Designing a minibinder against the Kribbella Lar protein

The target is the restriction alleviation protein Lar from Kribbella, possibly a single domain of it. Its binding site is a mostly helical surface, where nonpolar side chains lie among small polar and acidic ones.

Target sequence: MSTYDPPYAIARTSTEVSLYLDLIPCPDCGSDQADWQEEAFTYTGECVGCGAQREYTFSPPEHAIRDTFGGPEPSELIDAGQWLAVADRIAGEVAVNDRSEGALTAMALARQAVEEVLKFIPPSQDTVPDEAFWTDAGRAERELDPGRFRLDRLLVVRDSYT

Starting binder, 67 residues: QKKIEELKKLFDEFVKMYDDYEKNGVINFSPSDEYPEEYKSIFKKALQVSKPALVIVFLRLLKRLRQ

The two are predicted to dock like this:
């Protein structure tokens, strides 16, 4: 049992936050672009689309772990459908025969995004549970092809990103 | 179209710079002056964070170019 009960959603790493903030539309105009500045665990930025001031505060993880996005626990910021969409987007930018260091780095990150989806599957279960889809975007990703969130399908996708 | 190829080259250069930093503990720049200063500044900040941060910046700038 854990006594760590932080006041804000846990940001496991700054990399996770950077990705998360790119996914959030501005509430005033819908732009997903702002120039973020970090002070401690608070991020402030001015919306590129309309100039609105935006601010988000996060809690630190209880135990820092050096994983790409954080871990081993699933993200509290980005849901399972969003993670799979991130993996798809990254992999879509890498040509099949591209062996550049940038391309290899991108493919490794796509694999790690699929690994973030896998974290939502509880031990001894074979699919991502409903509660792992808490955003409109994530639920839309599941609706397009619910079978993609089966363990066996995710393992194939992860292994294809080598 | 041509700007996308140039962005890909810039991204690849920063990934190589990151690898040099990890290996040698210093940053040996071989910058190209033809890229927008805004893009170089954003990549330089990501370089100080992590290799994955370079990918995230690359995706962000690609989206900007394709809008």
């Amino acid at each position: 049992m854990s006594t760590y009960d932080p006041p804000y959603a846990i940001a496991r790493t700054s990399t996770e936050v950077s990705l998360y903030l790119d996914l959030i539309p501005c509430p005033d105009c819908g732009s997903d672009q702002a120039d973020w500045q970090e002070e401690a665990f608070t991020y402030t930025g001015e919306c590129v689309g309309c100039g609105a001031q935006r601010e988000y505060t996060f809690s630190p993880p209880e135990h820092a772990i050096r994983d790409t996005f954080g871990g081993p626990e699933p993200s509290e910021l980005i849901d399972a459908g969003q993670w799979l969409a991130v993996a798809d987007r990254i992999a879509g930018e890498v040509a099949v025969n591209d062996r550049s260091e940038g391309a290899l780095t991108a493919m490794a990150l796509a694999r790690q995004a699929v690994e973030e989806v896998l974290k939502f599957i509880p031990p001894s279960q074979d699919t991502v549970p409903d509660e792992a889809f808490w955003t409109d975007a994530g639920r839309a990703e599941r609706e397009l092809d619910p079978g993609r969130f089966r363990l066996d399908r995710l393992l194939v996708v992860r292994d294809s990103y080598t | 179209q041509k700007k996308i190829e140039e962005l890909k080259k810039l991204f690849d250069e920063f990934v190589k710079m990151y690898d040099d930093y990890e290996k040698n503990g210093v940053i040996n720049f071989s910058p190209s002056d033809e890229y927008p200063e805004e893009y170089k500044s954003i990549f330089k900040k990501a370089l100080q964070v992590s290799k994955p941060a370079l990918v995230i910046v690359f995706l962000r700038l690609l989206k900007r170019l394709r809008q």

The binder meets the site mainly through its first and third helices. All structures and binding effects described here are inferred by computation, not observed. Each variant is compared with the reference, the best design so far. Mutated residues always belong to the binder, and their contact partners to the target.

The first variant combines Asp19 to Glu, Val55 to Leu and Arg60 to Ala. Asp19, in the first helix, lies near the like charge of Glu101. In the third helix, Val55 rests on Thr105, Ala106 and Leu109, while Arg60 hydrogen-bonds to Ser18 and forms a salt bridge with Asp22. Predicted affinity falls sharply, and no reliable complex emerges. Crowding by leucine and loss of the salt bridge are both plausible causes.

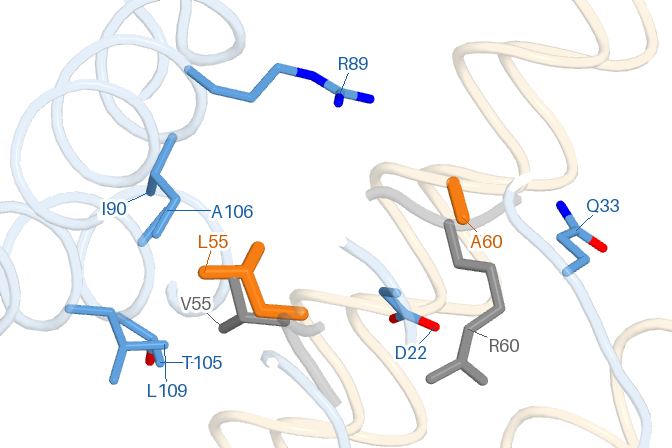
Val55 to Leu and Arg60 to Ala near the target's Thr105, Leu109 and Asp22, with old side chains gray, new ones orange and target residues blue. Each close-up shows one of several predicted models, with close polar atoms joined by dashes; only those that persist from model to model count as bonds in the text.

Next come Ser50 to Asp and Ala53 to Asp. Ser50, in the loop before the third helix, hydrogen-bonds to Thr15, which Ala53 only grazes. The predicted effect is strongly negative, with no dependable binding mode. Two acids this close together may repel each other, or position 50 may not accept a charge.

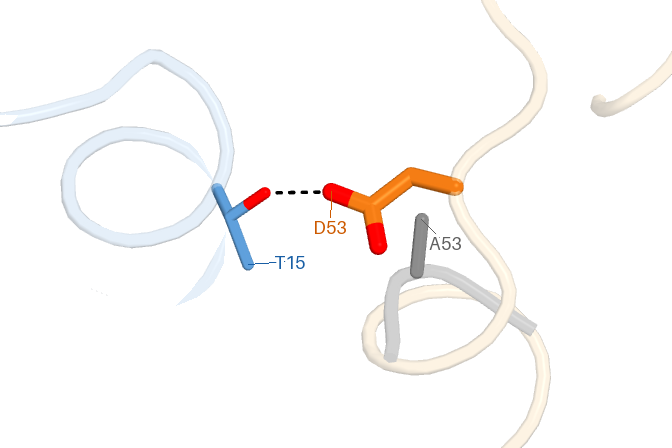
Ala53 to Asp beside the target's Thr15.

Phe11 to Arg and Asp12 to Glu, in the first helix, are joined by Ser50 to Leu. Phe11 lies against Gly102, Asp12 hydrogen-bonds to the backbone of Glu101 and Gly102, and Ser50 bonds to Thr15. The combination is computed to be highly unfavorable and cannot be placed with confidence. Backbone hydrogen bonds demand an exact reach, which glutamate may overshoot, but an aromatic ring and a hydroxyl disappear too.

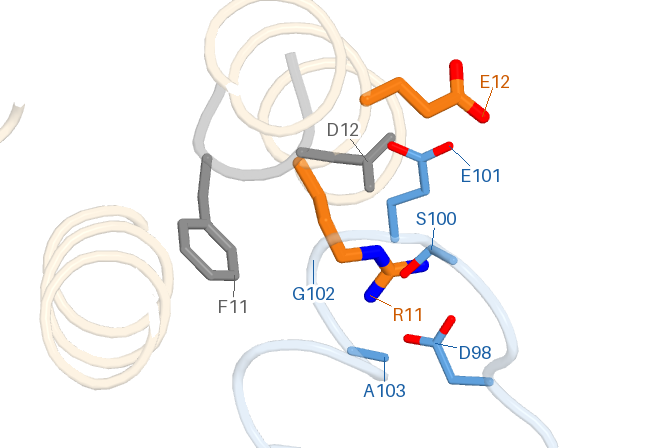
Asp12 to Glu and Phe11 to Arg near the target's Glu101 and Gly102, overlaid on the reference pose.

Arg60 to Lys and Lys63 to Gln alter the third helix's salt bridges to Asp22 and Asp32, respectively. Predicted affinity falls. Lys60 keeps its bridge but lacks arginine's bond to Ser18, and Gln63 hydrogen-bonds to Asp32 and Arg89. Neutral hydrogen bonds may be a poor exchange for a charge pair, although lysine at 60 could share the cost.

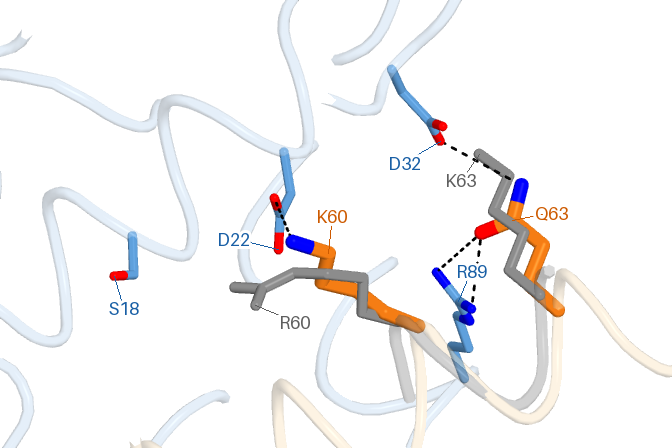
Arg60 to Lys and Lys63 to Gln with the target's Ser18, Asp22, Asp32 and Arg89.

Another variant makes Val55 to Ala, Leu59 to Ile and Arg60 to Met. Alongside the Val55 packing and Arg60 salt bridge, Leu59 contacts Ile90 and makes a backbone hydrogen bond with Arg89. The predicted effect is severely negative, leaving the docking uncertain. Alanine probably underfills the nonpolar patch, isoleucine branches differently, and methionine offers Asp22 no charge.

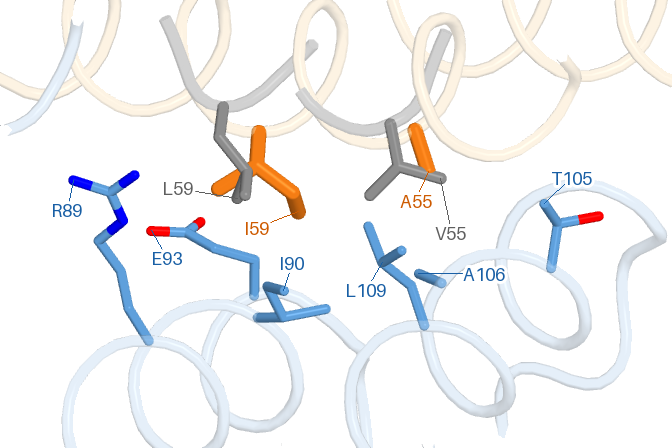
Val55 to Ala and Leu59 to Ile near the target's Ile90, Thr105, Ala106 and Leu109.

Asp12 to Glu and Ser50 to Glu replace the short side chains bonding to the Glu101–Gly102 backbone and Thr15, while Ile56 to Tyr replaces one lying against Thr15 and Leu19. Predicted affinity drops steeply, and no trustworthy pose is found. Every replacement is larger, so crowding is a reasonable guess.

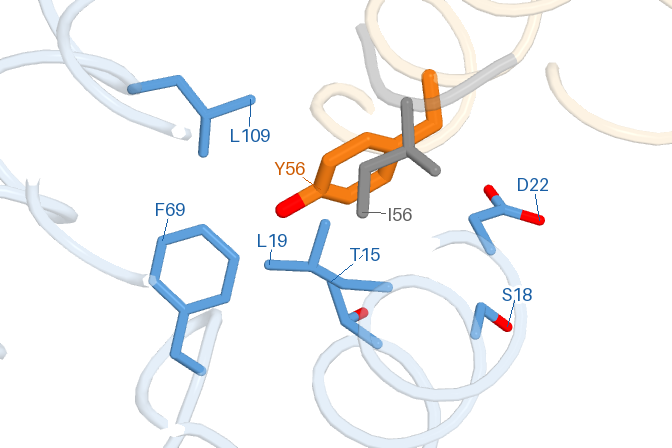
Ile56 to Tyr among the target's Thr15, Ser18 and Leu19.

Asp19 to Pro removes the acid near Glu101, and Arg60 to Tyr replaces the partner of Ser18 and Asp22. The pair is computed to be very unfavorable, with no settled binding mode. Proline tends to disrupt helices and tyrosine cannot form a salt bridge, so either could be responsible.

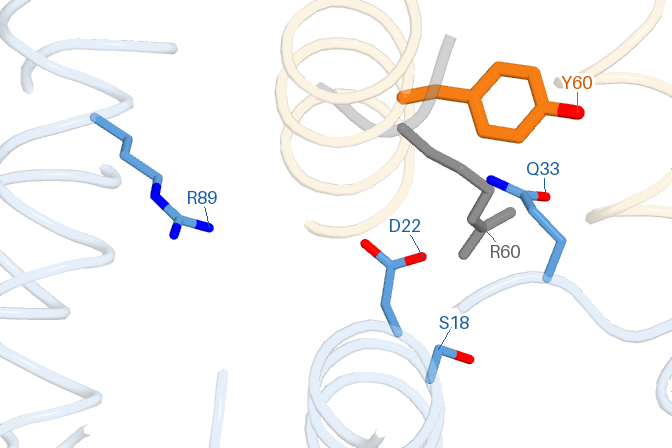
Arg60 to Tyr near the target's Ser18 and Asp22.

Lys8 to Arg and Arg64 to Pro act near opposite ends of the binder. Lys8 only brushes Glu93, whereas Arg64 hydrogen-bonds to Gln33. Predicted affinity is essentially unchanged, and the starting design remains the reference. Arg8 forms a salt bridge with Glu93, while Pro64 makes no lasting contact. Gain and loss may cancel, or both may be minor.

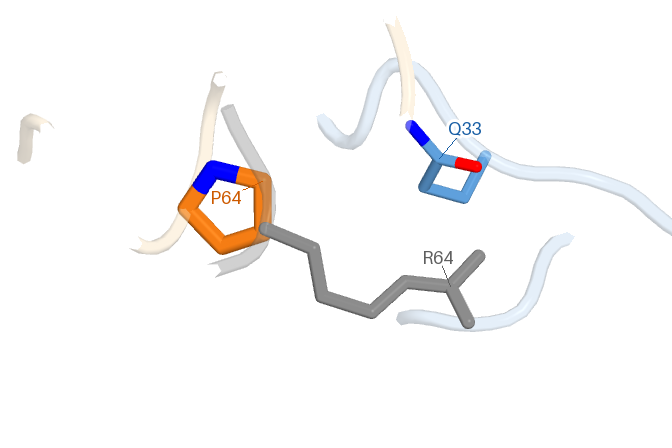
Arg64 to Pro beside the target's Gln33.

Asp19 to Lys, Arg60 to Trp and Lys63 to Asn change the charges facing Glu101, Asp22 and Asp32. The predicted effect is strongly negative, and the complex is poorly defined. Lysine might complement Glu101, but any such benefit appears insufficient when both of these salt bridges are removed.

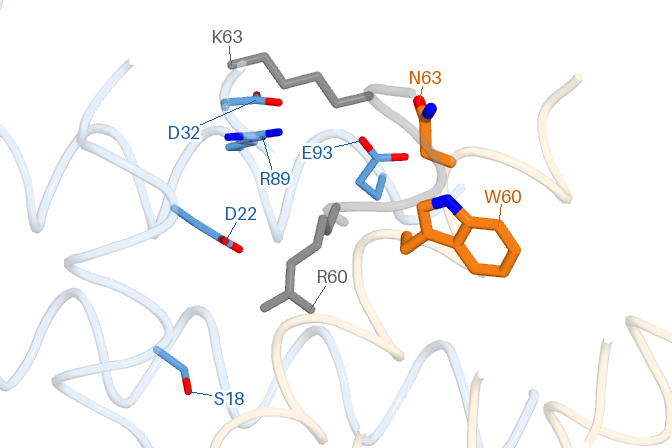
Arg60 to Trp and Lys63 to Asn near the target's Asp22 and Asp32.

Gln1 to Ser changes a terminal residue with no stable target contact, and Asp19 to Asn changes the acid near Glu101. Predicted affinity rises, and this variant becomes the reference, carrying both mutations forward. Asn19 hydrogen-bonds to Glu101, while Ser1 stays out of the interface. The likely explanation is that a similarly sized amide turns repulsion into attraction, although it is not tested alone.

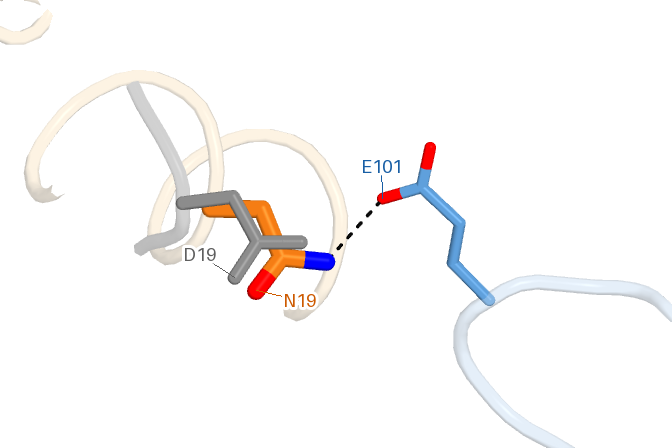
Asp19 to Asn beside the target's Glu101.

On this background come Ser50 to Asn, Leu59 to Tyr and Lys63 to Tyr. Here Ser50 lightly touches Thr15, Leu59 rests on Arg89 and Ile90, and Lys63 pairs with Asp32. The result is computed to be markedly unfavorable. Asn50 bonds to Thr15 and both tyrosines lie against Arg89, but the Asp32 bridge is gone. Binder Ile56 also loses Thr15 and Arg60 loses Ser18, suggesting that the rings displace the helix.

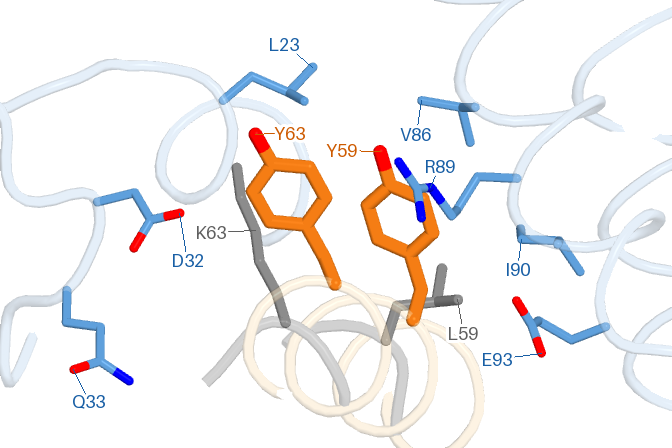
Leu59 to Tyr and Lys63 to Tyr near the target's Asp32, Arg89 and Ile90.

Asp12 to Asn, Val15 to Leu and Leu61 to Ala follow. In the reference, Asp12 bonds to Ser100 and the Glu101–Gly102 backbone, Val15 contacts Glu101, Gly102 and Thr105, and Leu61 has no regular target partner. Predicted affinity falls a long way. Leu15 keeps valine's partners, but Asn12 loses the Glu101 backbone bond and binder Lys16 leaves Glu101. New contacts elsewhere do not compensate. An amide probably accepts backbone hydrogen bonds less well than a carboxylate, though the other mutations may contribute.

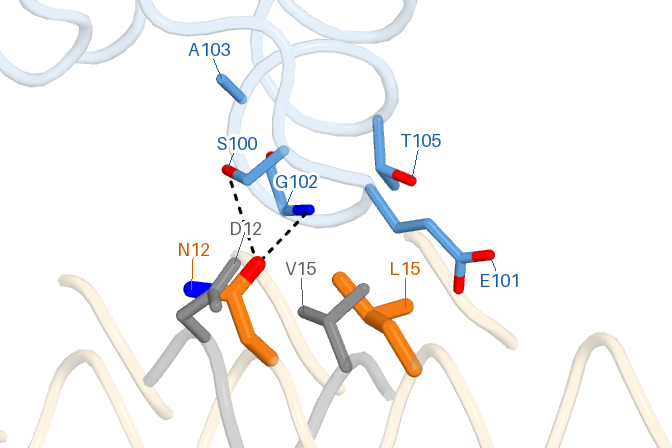
Val15 to Leu and Asp12 to Asn with the target's Ser100, Glu101, Gly102 and Thr105.

Asn24 to Thr and Val57 to Thr change residues without persistent target contacts, while Pro52 to Ser changes one resting on Leu109. The predicted effect is neutral, and the reference stands. Ser52 just grazes Thr15, Thr68 and Leu109, while binder Val15 loses Thr105 and Ile56 loses Leu19. The proline ring thus seems dispensable.

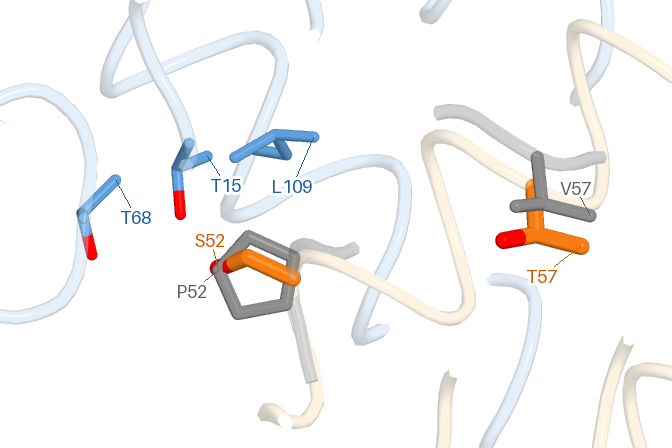
Pro52 to Ser and Val57 to Thr, shown with the target's Thr15, Thr68 and Leu109.

Lys51 to Ala and Leu62 to Phe alter third-helix residues lying against Thr105 and Glu93, respectively. The variant is computed to be highly unfavorable, without a credible pose. Alanine may be too short and phenylalanine too bulky, but their effects cannot be separated.

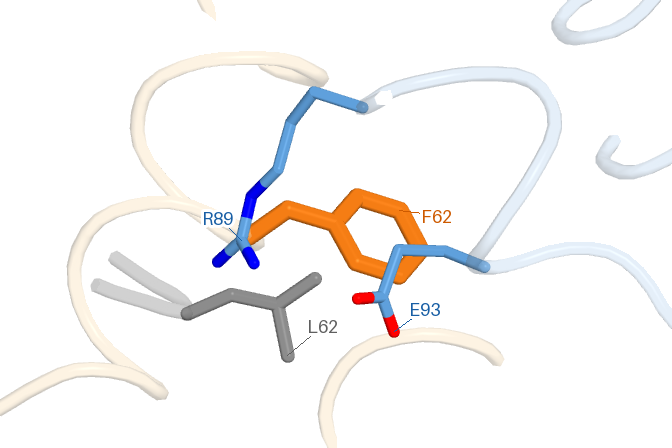
Leu62 to Phe near the target's Arg89 and Glu93.

Phe11 to Asn and Val15 to Asn replace the nonpolar residues covering Gly102. Predicted affinity plunges, and the binder's placement is uncertain. Glycine lets neighbors approach closely, and polar amides probably make a poor cover for this exposed stretch of helix.

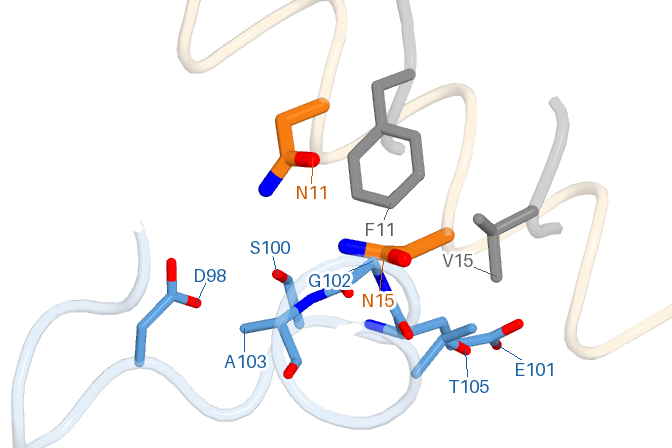
Val15 to Asn and Phe11 to Asn around the target's Gly102, overlaid on the reference pose.

Val15 to Lys, Lys16 to Leu and Asn19 to Lys change residues that all touch Glu101, the last through a hydrogen bond. The predicted effect is heavily negative, and no reliable complex forms in the model. Despite the nearby acid, lysine may be too long and polar for the close fit at 15.

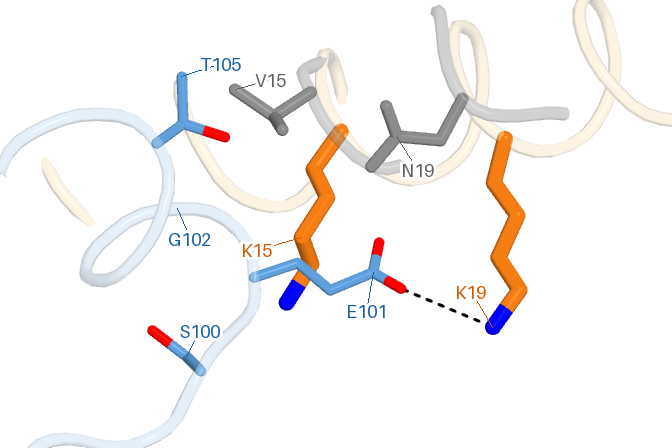
Val15 to Lys and Asn19 to Lys near the target's Glu101, Gly102 and Thr105.

Tyr39 to Gln, in the second helix, accompanies Pro52 to Ala and Ala53 to Asp. Pro52 rests on Leu109, while the other two have no consistent target contact. The combination is computed to be favorable and becomes the reference. Ala52 retains Leu109, Asp53 packs against and hydrogen-bonds to Thr15, and Gln39 stays off the target. Binder Ile56 gains contact with Ser18 as Arg60 loses its bond there. The new Thr15 bond may help, though no mutation is isolated. Its success here suggests that Asp53's earlier setback involved Asp50.

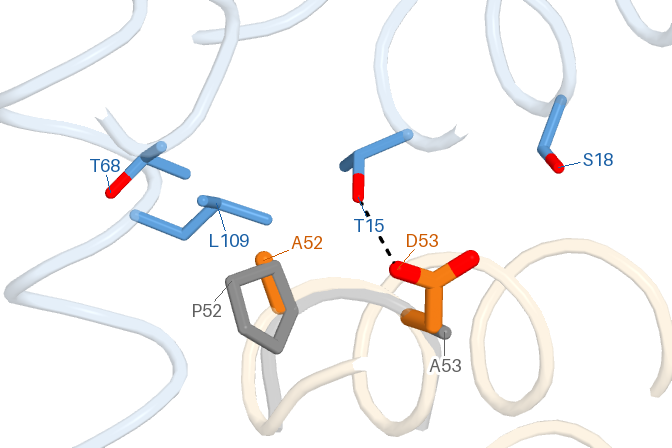
Pro52 to Ala and Ala53 to Asp with the target's Thr15, Ser18 and Leu109.

This is the best design overall, with a confidently modelled interface and higher predicted affinity than the start. It carries Ser1, Asn19, Gln39, Ala52 and Asp53.

Final sequence: SKKIEELKKLFDEFVKMYNDYEKNGVINFSPSDEYPEEQKSIFKKALQVSKADLVIVFLRLLKRLRQ

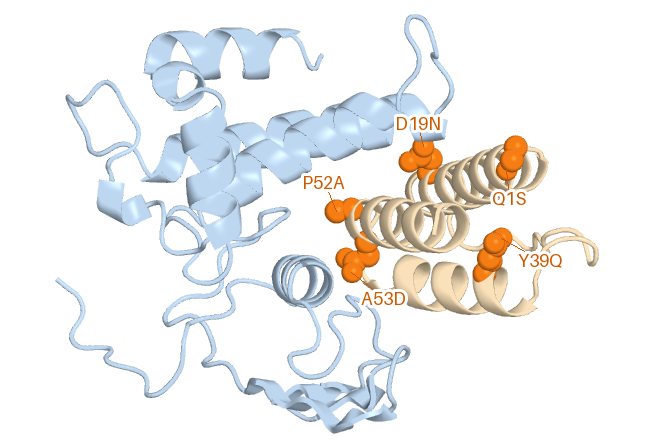
The final complex, with the target pale blue, the binder pale orange and side chains that differ from the start as orange spheres.

For this target, the predictions favor nonpolar Phe11 and Val15 over the target's Gly102, Asp12 against the adjoining backbone, and a neutral hydrogen-bond donor at 19 facing Glu101. Along the binder's third helix, they favor modest aliphatic side chains at 55, 56, 59 and 62, with Arg60 and Lys63 meeting the target's Asp22 and Asp32. Binder Ser50 and Asp53 suit the target's Thr15, and a small residue suffices at 52. Although mutations are tested only in groups, the predictions argue against enlarging closely packed residues, making the cover over Gly102 polar, placing an acid at 19 or 50, and giving up the salt bridges at 60 and 63.